# Substitutions in a minibinder against a NUDIX hydrolase

Target, a NUDIX hydrolase: MKKTVCIIFENDLGKILLLLRDNKPEIPYPNQWYILGGIVEEGETYEKAIAREMLEELGLELDIGNLKRVKVYNWPEKEEVIFHQKKDIDVDGINLQEGQEIRYFSRAEIAQMDLAFHDNQIAEDFFKSIDAYFSAVGPDLDSVGKDKLEKTE

Starting minibinder: MSEEKKKIVKEIVEVFAKYMVKGFKMPDSPEEWEQMENDAKWVKENLTPEERKEYKRLLREKIKEKQ

Folding the sequences together gives this model.
């Protein structure tokens, strides 16, 4: 069974970081945005895999002890583990090692995009979980569901 | 609110209050994320608007109590 990992970096505005894949015909999904990640190598833990990928792609050293899994997907072709971190990455300060560009996107922007792999579903599922949390703990929604806690929409 | 429903509400209030006590805090594992989602869905689907107001009052009280 093929195993993959990805990480959702969320900033203080509730946006998530995506990477624009290289425009090369020999790779899958060329020139498409995706949630950063990669393939788990044989004998590698999921945490080691995502830390290795972030070092390779962004030159970013993650603290493995602070990695938090959000969800496990069992896609027909692979198992995928999703990590999440609240992190304001200085995108202009990153020496991008792979791909064309990194950028934070809002939920509304992602809804207008065609991401690589299963990443539109992963992103929307993540944002739905955040909405469910704030709906359960936030103020009453008697004012037609326009709660201030959900300003990113 | 039935006694069974009150018991479930108390359990959910405990879980969400834990996330809220030391500032806003996200679940730490897939199991905690799934439980949070299930509890939020339960509250939305099983409480009337009036019961949901009482649930949120209890939640605020539990957060204050834990601080």
């Amino acid at each position: 069974m093929k195993k993959t990992v990805c990480i959702i970096f969320e900033n203080d505005l509730g946006k998530i970081l995506l990477l624009l894949r290289d425009n090369k015909p020999e790779i899958p999904y060329p020139n498409q945005w995706y949630i950063l990640g990669g393939i788990v190598e044989e004998g590698e833990t999921y945490e080691k895999a995502i830390a290795r990928e972030m070092l390779e792609e962004l030159g970013l050293e993650l603290d493995i002890g602070n990695l938090k899994r959000v969800k496990v997907y069992n896609w027909p072709e692979k198992e995928e583990v999703i990590f999440h971190q609240k992190k304001d990455i200085d995108v202009d300060g990153i020496n991008l090692q792979e791909g064309q560009e990194i950028r934070y996107f809002s939920r509304a922007e992602i809804a207008q995009m065609d991401l690589a792999f299963h990443d539109n579903q992963i992103a929307e599922d993540f944002f739905k979980s955040i909405d469910a949390y704030f709906s359960a703990v936030g103020p009453d929604l008697d004012s037609v569901g326009k709660d201030k806690l959900e300003k990113t929409e | 609110m039935s006694e069974e429903k009150k018991k479930i509400v108390k359990e959910i209030v405990e879980v969400f209050a834990k996330y809220m006590v030391k500032g806003f805090k996200m679940p730490d594992s897939p199991e905690e994320w799934e439980q949070m989602e299930n509890d939020a869905k339960w509250v939305k689907e099983n409480l009337t608007p009036e019961e949901r107001k009482e649930y949120k009052r209890l939640l605020r009280e539990k957060i204050k109590e834990k601080q």

The site centred on a helical stretch of the target, from S129 to V137, with a neighbouring patch from K68 to K71. The binder met it with three helices and the loop between the first two. All structures and outcomes here are model predictions, untested by experiment.

## 1. E37->I and K53->L

Binder E37, in helix 2, lay against target S129 and hydrogen-bonded to it, while K53 in helix 3 had no lasting contact. Predicted affinity fell sharply, and the binder could not be placed reliably. Isoleucine cannot make that side-chain hydrogen bond, a plausible cost, though K53->L may have contributed.

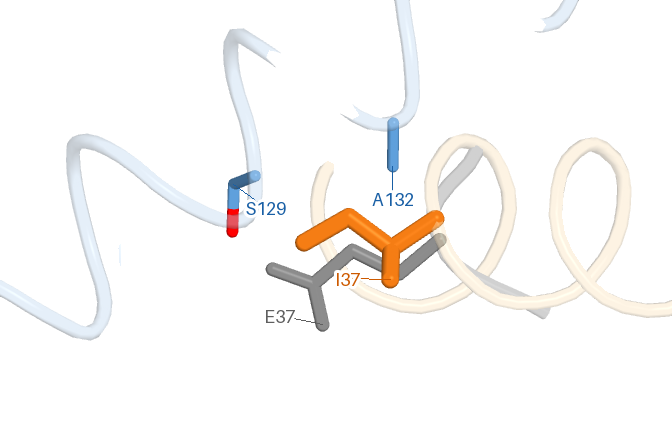
E37->I overlaid on the earlier pose near target S129 and A132, with the old side chain gray, the new one orange and target residues blue. Only one of the repeated predictions is pictured each time, with dashes for its possible hydrogen bonds; the text counts only contacts that most of the models share.

## 2. K56->D and L59->F

In helix 3, binder K56 hydrogen-bonded to the backbone of target S135 and G138, and L59 rested on V137. The design had much lower predicted affinity and no dependable placement. Aspartate cannot donate to backbone carbonyls as lysine can, and phenylalanine may have been too bulky beside V137.

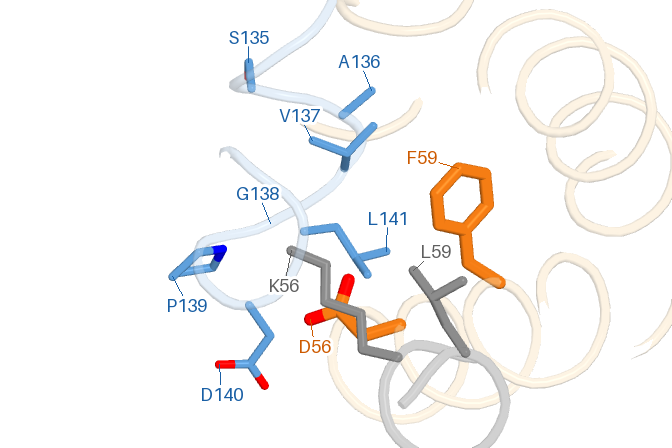
K56->D and L59->F beside target S135, V137 and G138.

## 3. K25->Q and M26->L

Both positions lay in the binder's loop, where K25 grazed target Y133 and M26 grazed H84 and I130. Predicted affinity rose greatly, and this became the running best. Q25 still only brushed Y133, but L26 settled against I130 and Y133. Branched leucine may fill that hydrophobic corner better than flexible methionine, although the substitutions were not separated.

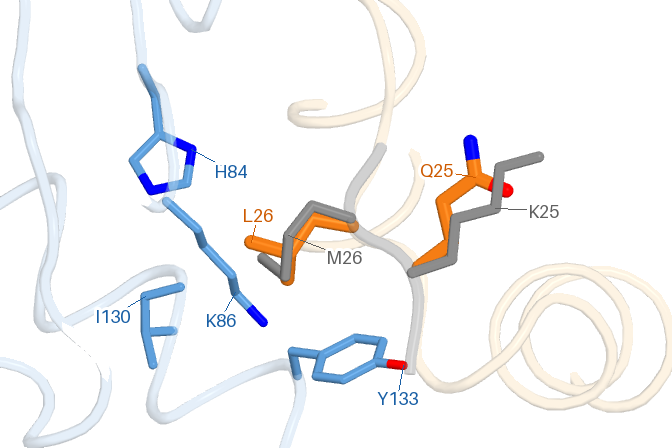
M26->L and K25->Q near target H84, I130 and Y133.

## 4. E11->K

Binder E11, in helix 1, made no persistent contact with the target. Reversing its charge gave far lower predicted affinity and an uncertain binding position. The contacts do not explain this; the glutamate may have helped stabilise the lysine-rich helix.

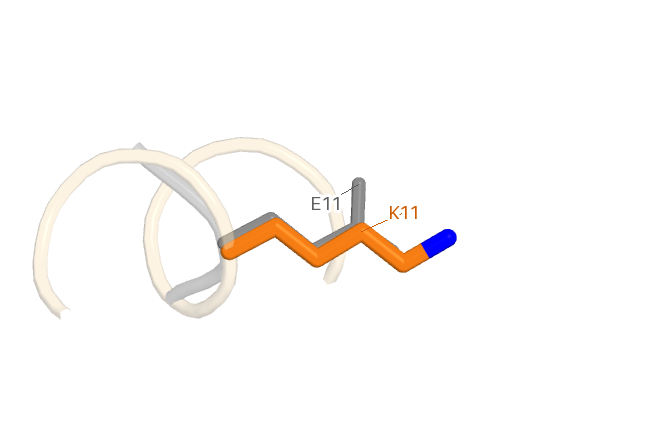
E11->K overlaid on the earlier pose, with no target residue close enough to draw.

## 5. F24->L and S29->Y

In the binder's loop, F24 lay against target Y133 and F134, and S29 skimmed R69 and V70. Predicted affinity was much lower, with no trustworthy pose. Leucine may have matched the aromatic surface poorly, or tyrosine may have crowded the start of helix 2.

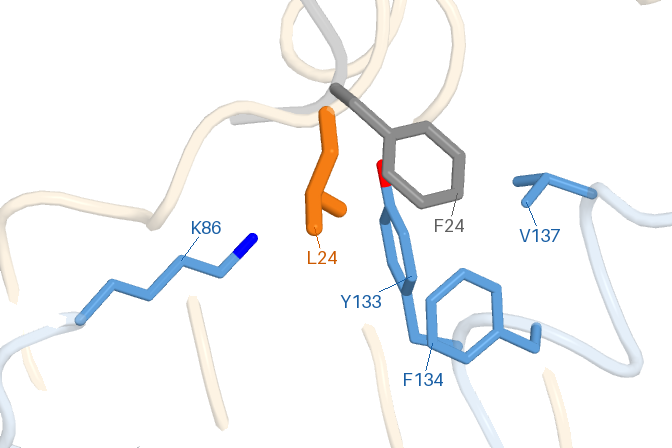
F24->L overlaid on the earlier pose near target Y133, F134 and V137.

## 6. K53->R and Y55->W

Binder K53 now lightly touched target D140 and D142, while Y55 leaned on A136 and hydrogen-bonded to its backbone. Predicted affinity dropped steeply, and the complex was poorly defined. Arginine keeps the charge, so I suspect the tryptophan, which is larger and lacks the hydroxyl, but neither was tried alone.

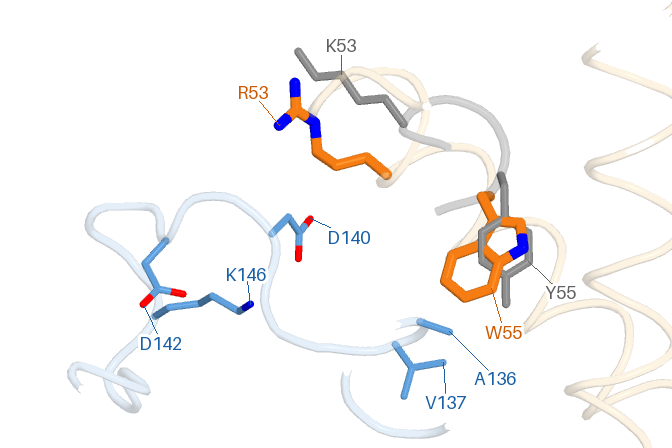
Y55->W and K53->R near target A136, D140 and D142.

## 7. M20->E and F24->W

Binder M20, in helix 1, covered target V137, and F24 met Y133 and F134. The result was far lower predicted affinity. E20 stayed against V137 and gained a hydrogen bond to Y133, but W24 lost steady hold of the target. The indole may have been too large, and a carboxylate beside valine may have been costly too.

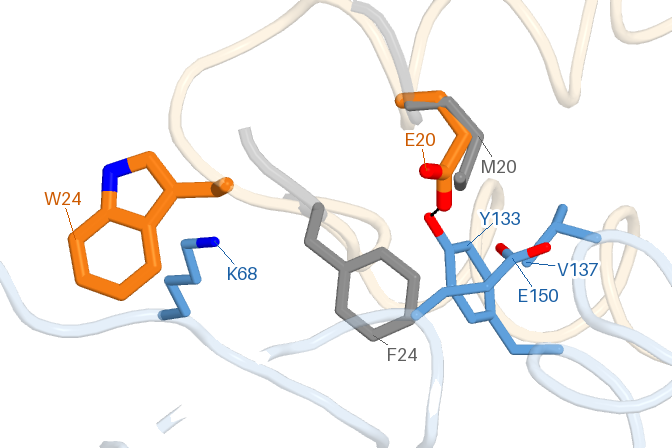
F24->W and M20->E near target Y133 and V137, with the old binder overlaid on the new pose.

## 8. P30->K and A40->S

In helix 2, binder P30 sat on target R69, V70 and K71, and A40 on A132. Predicted affinity was again much lower, and no pose was convincing. Lysine would remove proline's rigidity and bring positive charge to an already basic patch, while serine would add polarity to a small nonpolar contact.

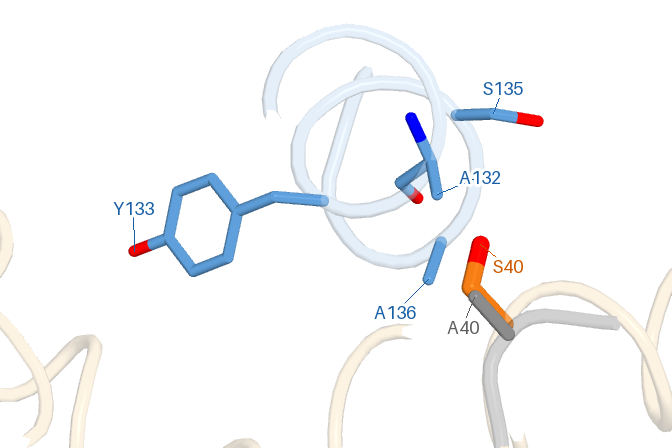
A40->S overlaid on the earlier pose near target A132, Y133 and A136.

## 9. W42->Y

Binder W42, in helix 2, did not engage the target consistently. Predicted affinity was higher with tyrosine, making this the running best. Y42 also stayed off the target, but the backbone of binder Q25 gained a hydrogen bond to target Y133. The effect was presumably indirect, perhaps through the binder's own packing.

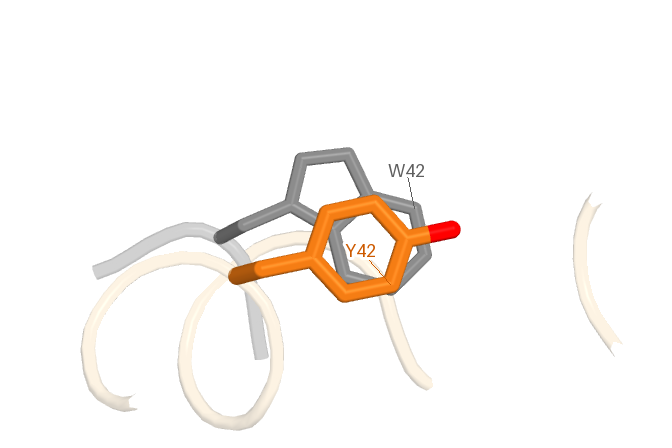
W42->Y, with no target residue close enough to draw.

## 10. F16->L and M36->L

Binder F16, in helix 1, spanned target Y133, A136 and V137, while M36 in helix 2 lay along S129 and Y133. The pair lowered predicted affinity greatly and left the docking unresolved. Leucine is hydrophobic too, but probably lacked the ring's breadth, methionine's reach, or both.

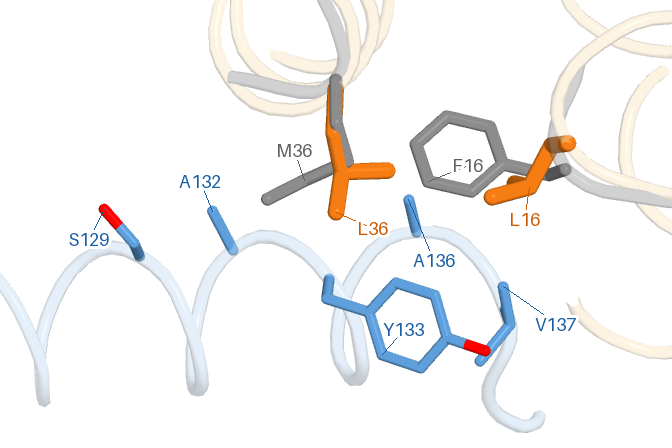
M36->L and F16->L overlaid on the earlier pose near target S129, Y133, A136 and V137.

## 11. K22->N

Binder K22, late in helix 1, had no stable target contact. With asparagine, predicted affinity was far lower. N22 made no stable contact either, so the interface offers no explanation. Asparagine favours helices less and might have disturbed the turn into the loop.

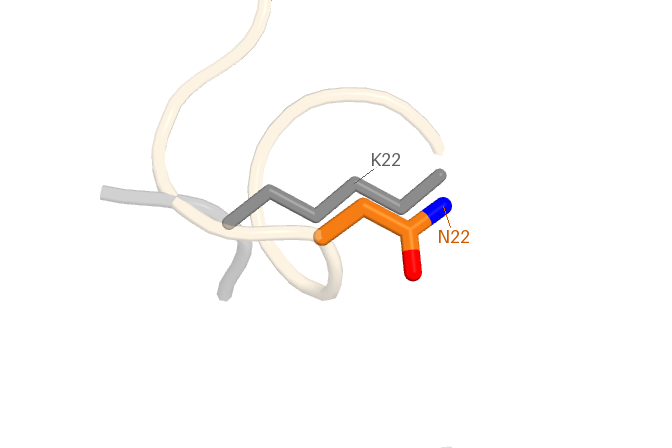
K22->N, with no target residue close enough to draw.

## 12. L26->M and A40->S

Binder L26 nestled against target I130 and Y133, and A40 against A132. Predicted affinity went down. M26 kept Y133 but lost I130, while S40 stayed on A132 and added a hydrogen bond to its backbone. This fits design 3 in suggesting a preference for leucine at 26, though serine's share is unknown.

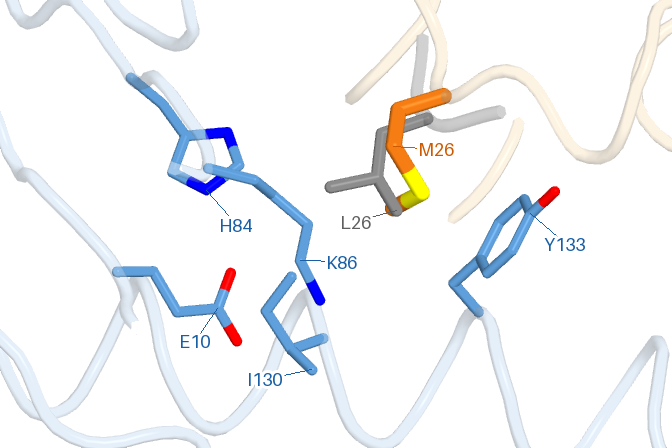
L26->M near target H84, I130 and Y133.

## 13. F24->Y and I63->V

Binder F24 now touched target Y133, F134 and V137, whereas I63 in helix 3 had no regular contact. Predicted affinity was much higher, and both substitutions entered the running best. Y24 kept V137 and, in place of the aromatic packing, hydrogen-bonded to Y133 through its own backbone. V63 remained off the target. The loop may have reseated more favourably, but the new bond did not use the added hydroxyl, and neither substitution can be credited alone.

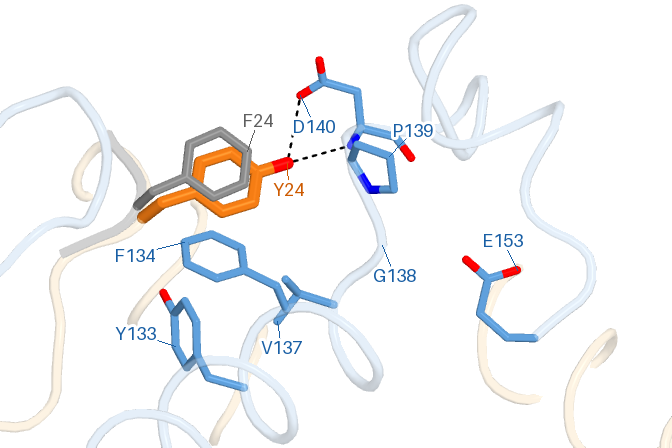
F24->Y near target Y133, F134 and V137.

## 14. Y19->K and L59->A

Binder Y19, in helix 1, lay against target Y133, and L59 against V137. Predicted affinity fell a long way, and the binder's position became unreliable. Both substitutions probably stripped hydrophobic cover from the target helix. Together with design 2, this hints that position 59 suits a medium-sized side chain, though it never changed alone.

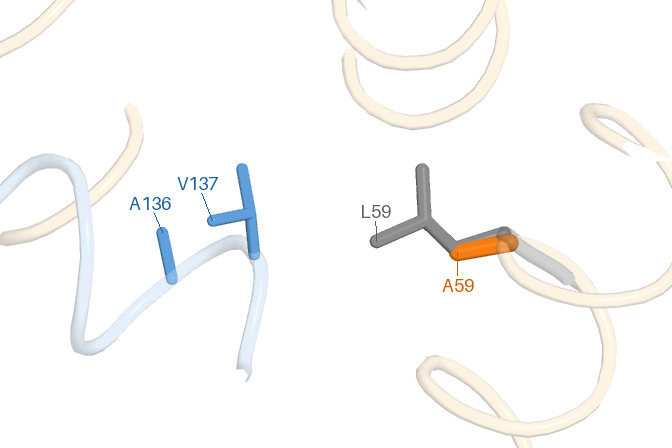
L59->A overlaid on the earlier pose near target A136 and V137.

## 15. R60->Y

Binder R60, in helix 3, had no sustained contact with the target. Predicted affinity was essentially unchanged, and the running best kept its arginine. Y60 did hydrogen-bond to the backbone of target V137, but at the rim such a bond may simply replace one to water.

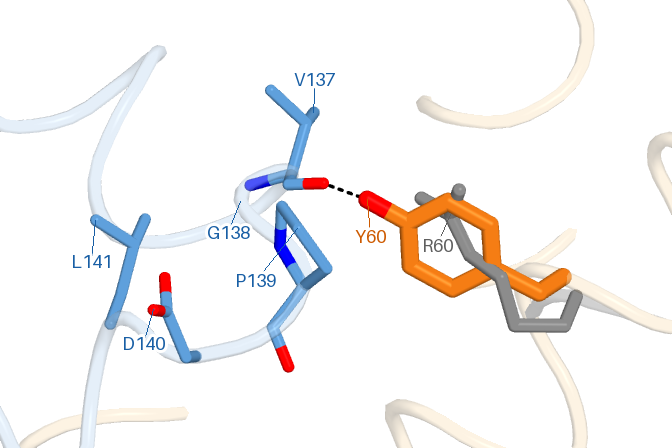
R60->Y near target V137, G138 and P139.

## 16. M20->A and K56->A

Binder M20 rested on target V137, and K56 hydrogen-bonded to the backbone of S135. Shortening both gave much lower predicted affinity. A20 only grazed Y133, A56 lost contact, and the binder shifted. Its Y24 left V137, and the backbone bonds from Y24 and Q25 to Y133 disappeared. One or both long side chains probably helped hold the binder in register.

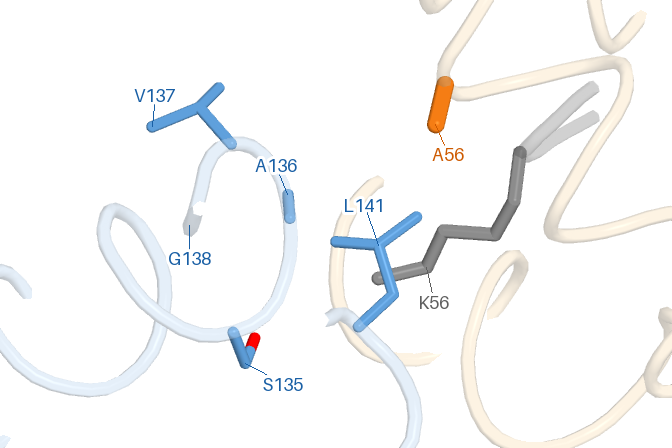
K56->A near target S135, A136 and G138.

## What this target wants from a binder

Design 13 was the best overall, carrying F24->Y, K25->Q, M26->L, W42->Y and I63->V. Its predicted affinity was far higher than at the start, and its interface was confidently modelled.

Final sequence: MSEEKKKIVKEIVEVFAKYMVKGYQLPDSPEEWEQMENDAKYVKENLTPEERKEYKRLLREKVKEKQ

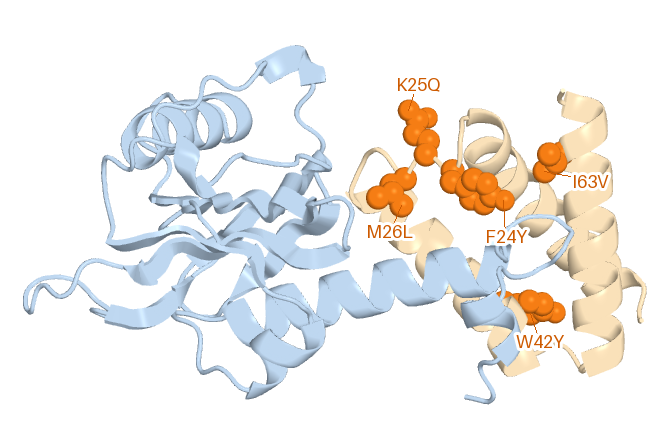
The whole final complex, with the target pale blue, the binder pale orange and side chains that differ from the start as orange spheres.

The predictions favour close hydrophobic cover of target Y133 and V137. In the binder, that meant aromatic rings at 16 and 19, methionines at 20 and 36, and leucine at 59. The favoured loop had tyrosine at 24, leucine at 26 reaching target I130, and backbone hydrogen bonds from 24 and 25 to Y133. Along helix 2, rigid P30 met target R69 to K71, bulky W33 covered V70, S129 and I130, and small A40 fitted against A132.

Polar groups completed the interface. Binder D28 formed a salt bridge with target K68, E37 hydrogen-bonded to S129, and Y55 and K56 bonded to the backbone of A136 and S135, respectively. Most of these preferences rest on paired substitutions or on contacts alone, so they are less certain individually.

The predictions argue against trimming the hydrophobic contacts, putting leucine or tryptophan at 24, or removing those polar anchors. An added hydrogen bond did not guarantee higher predicted affinity. Positions off the interface also deserve care, since E11->K and K22->N each lowered predicted affinity sharply, while W42->Y raised it.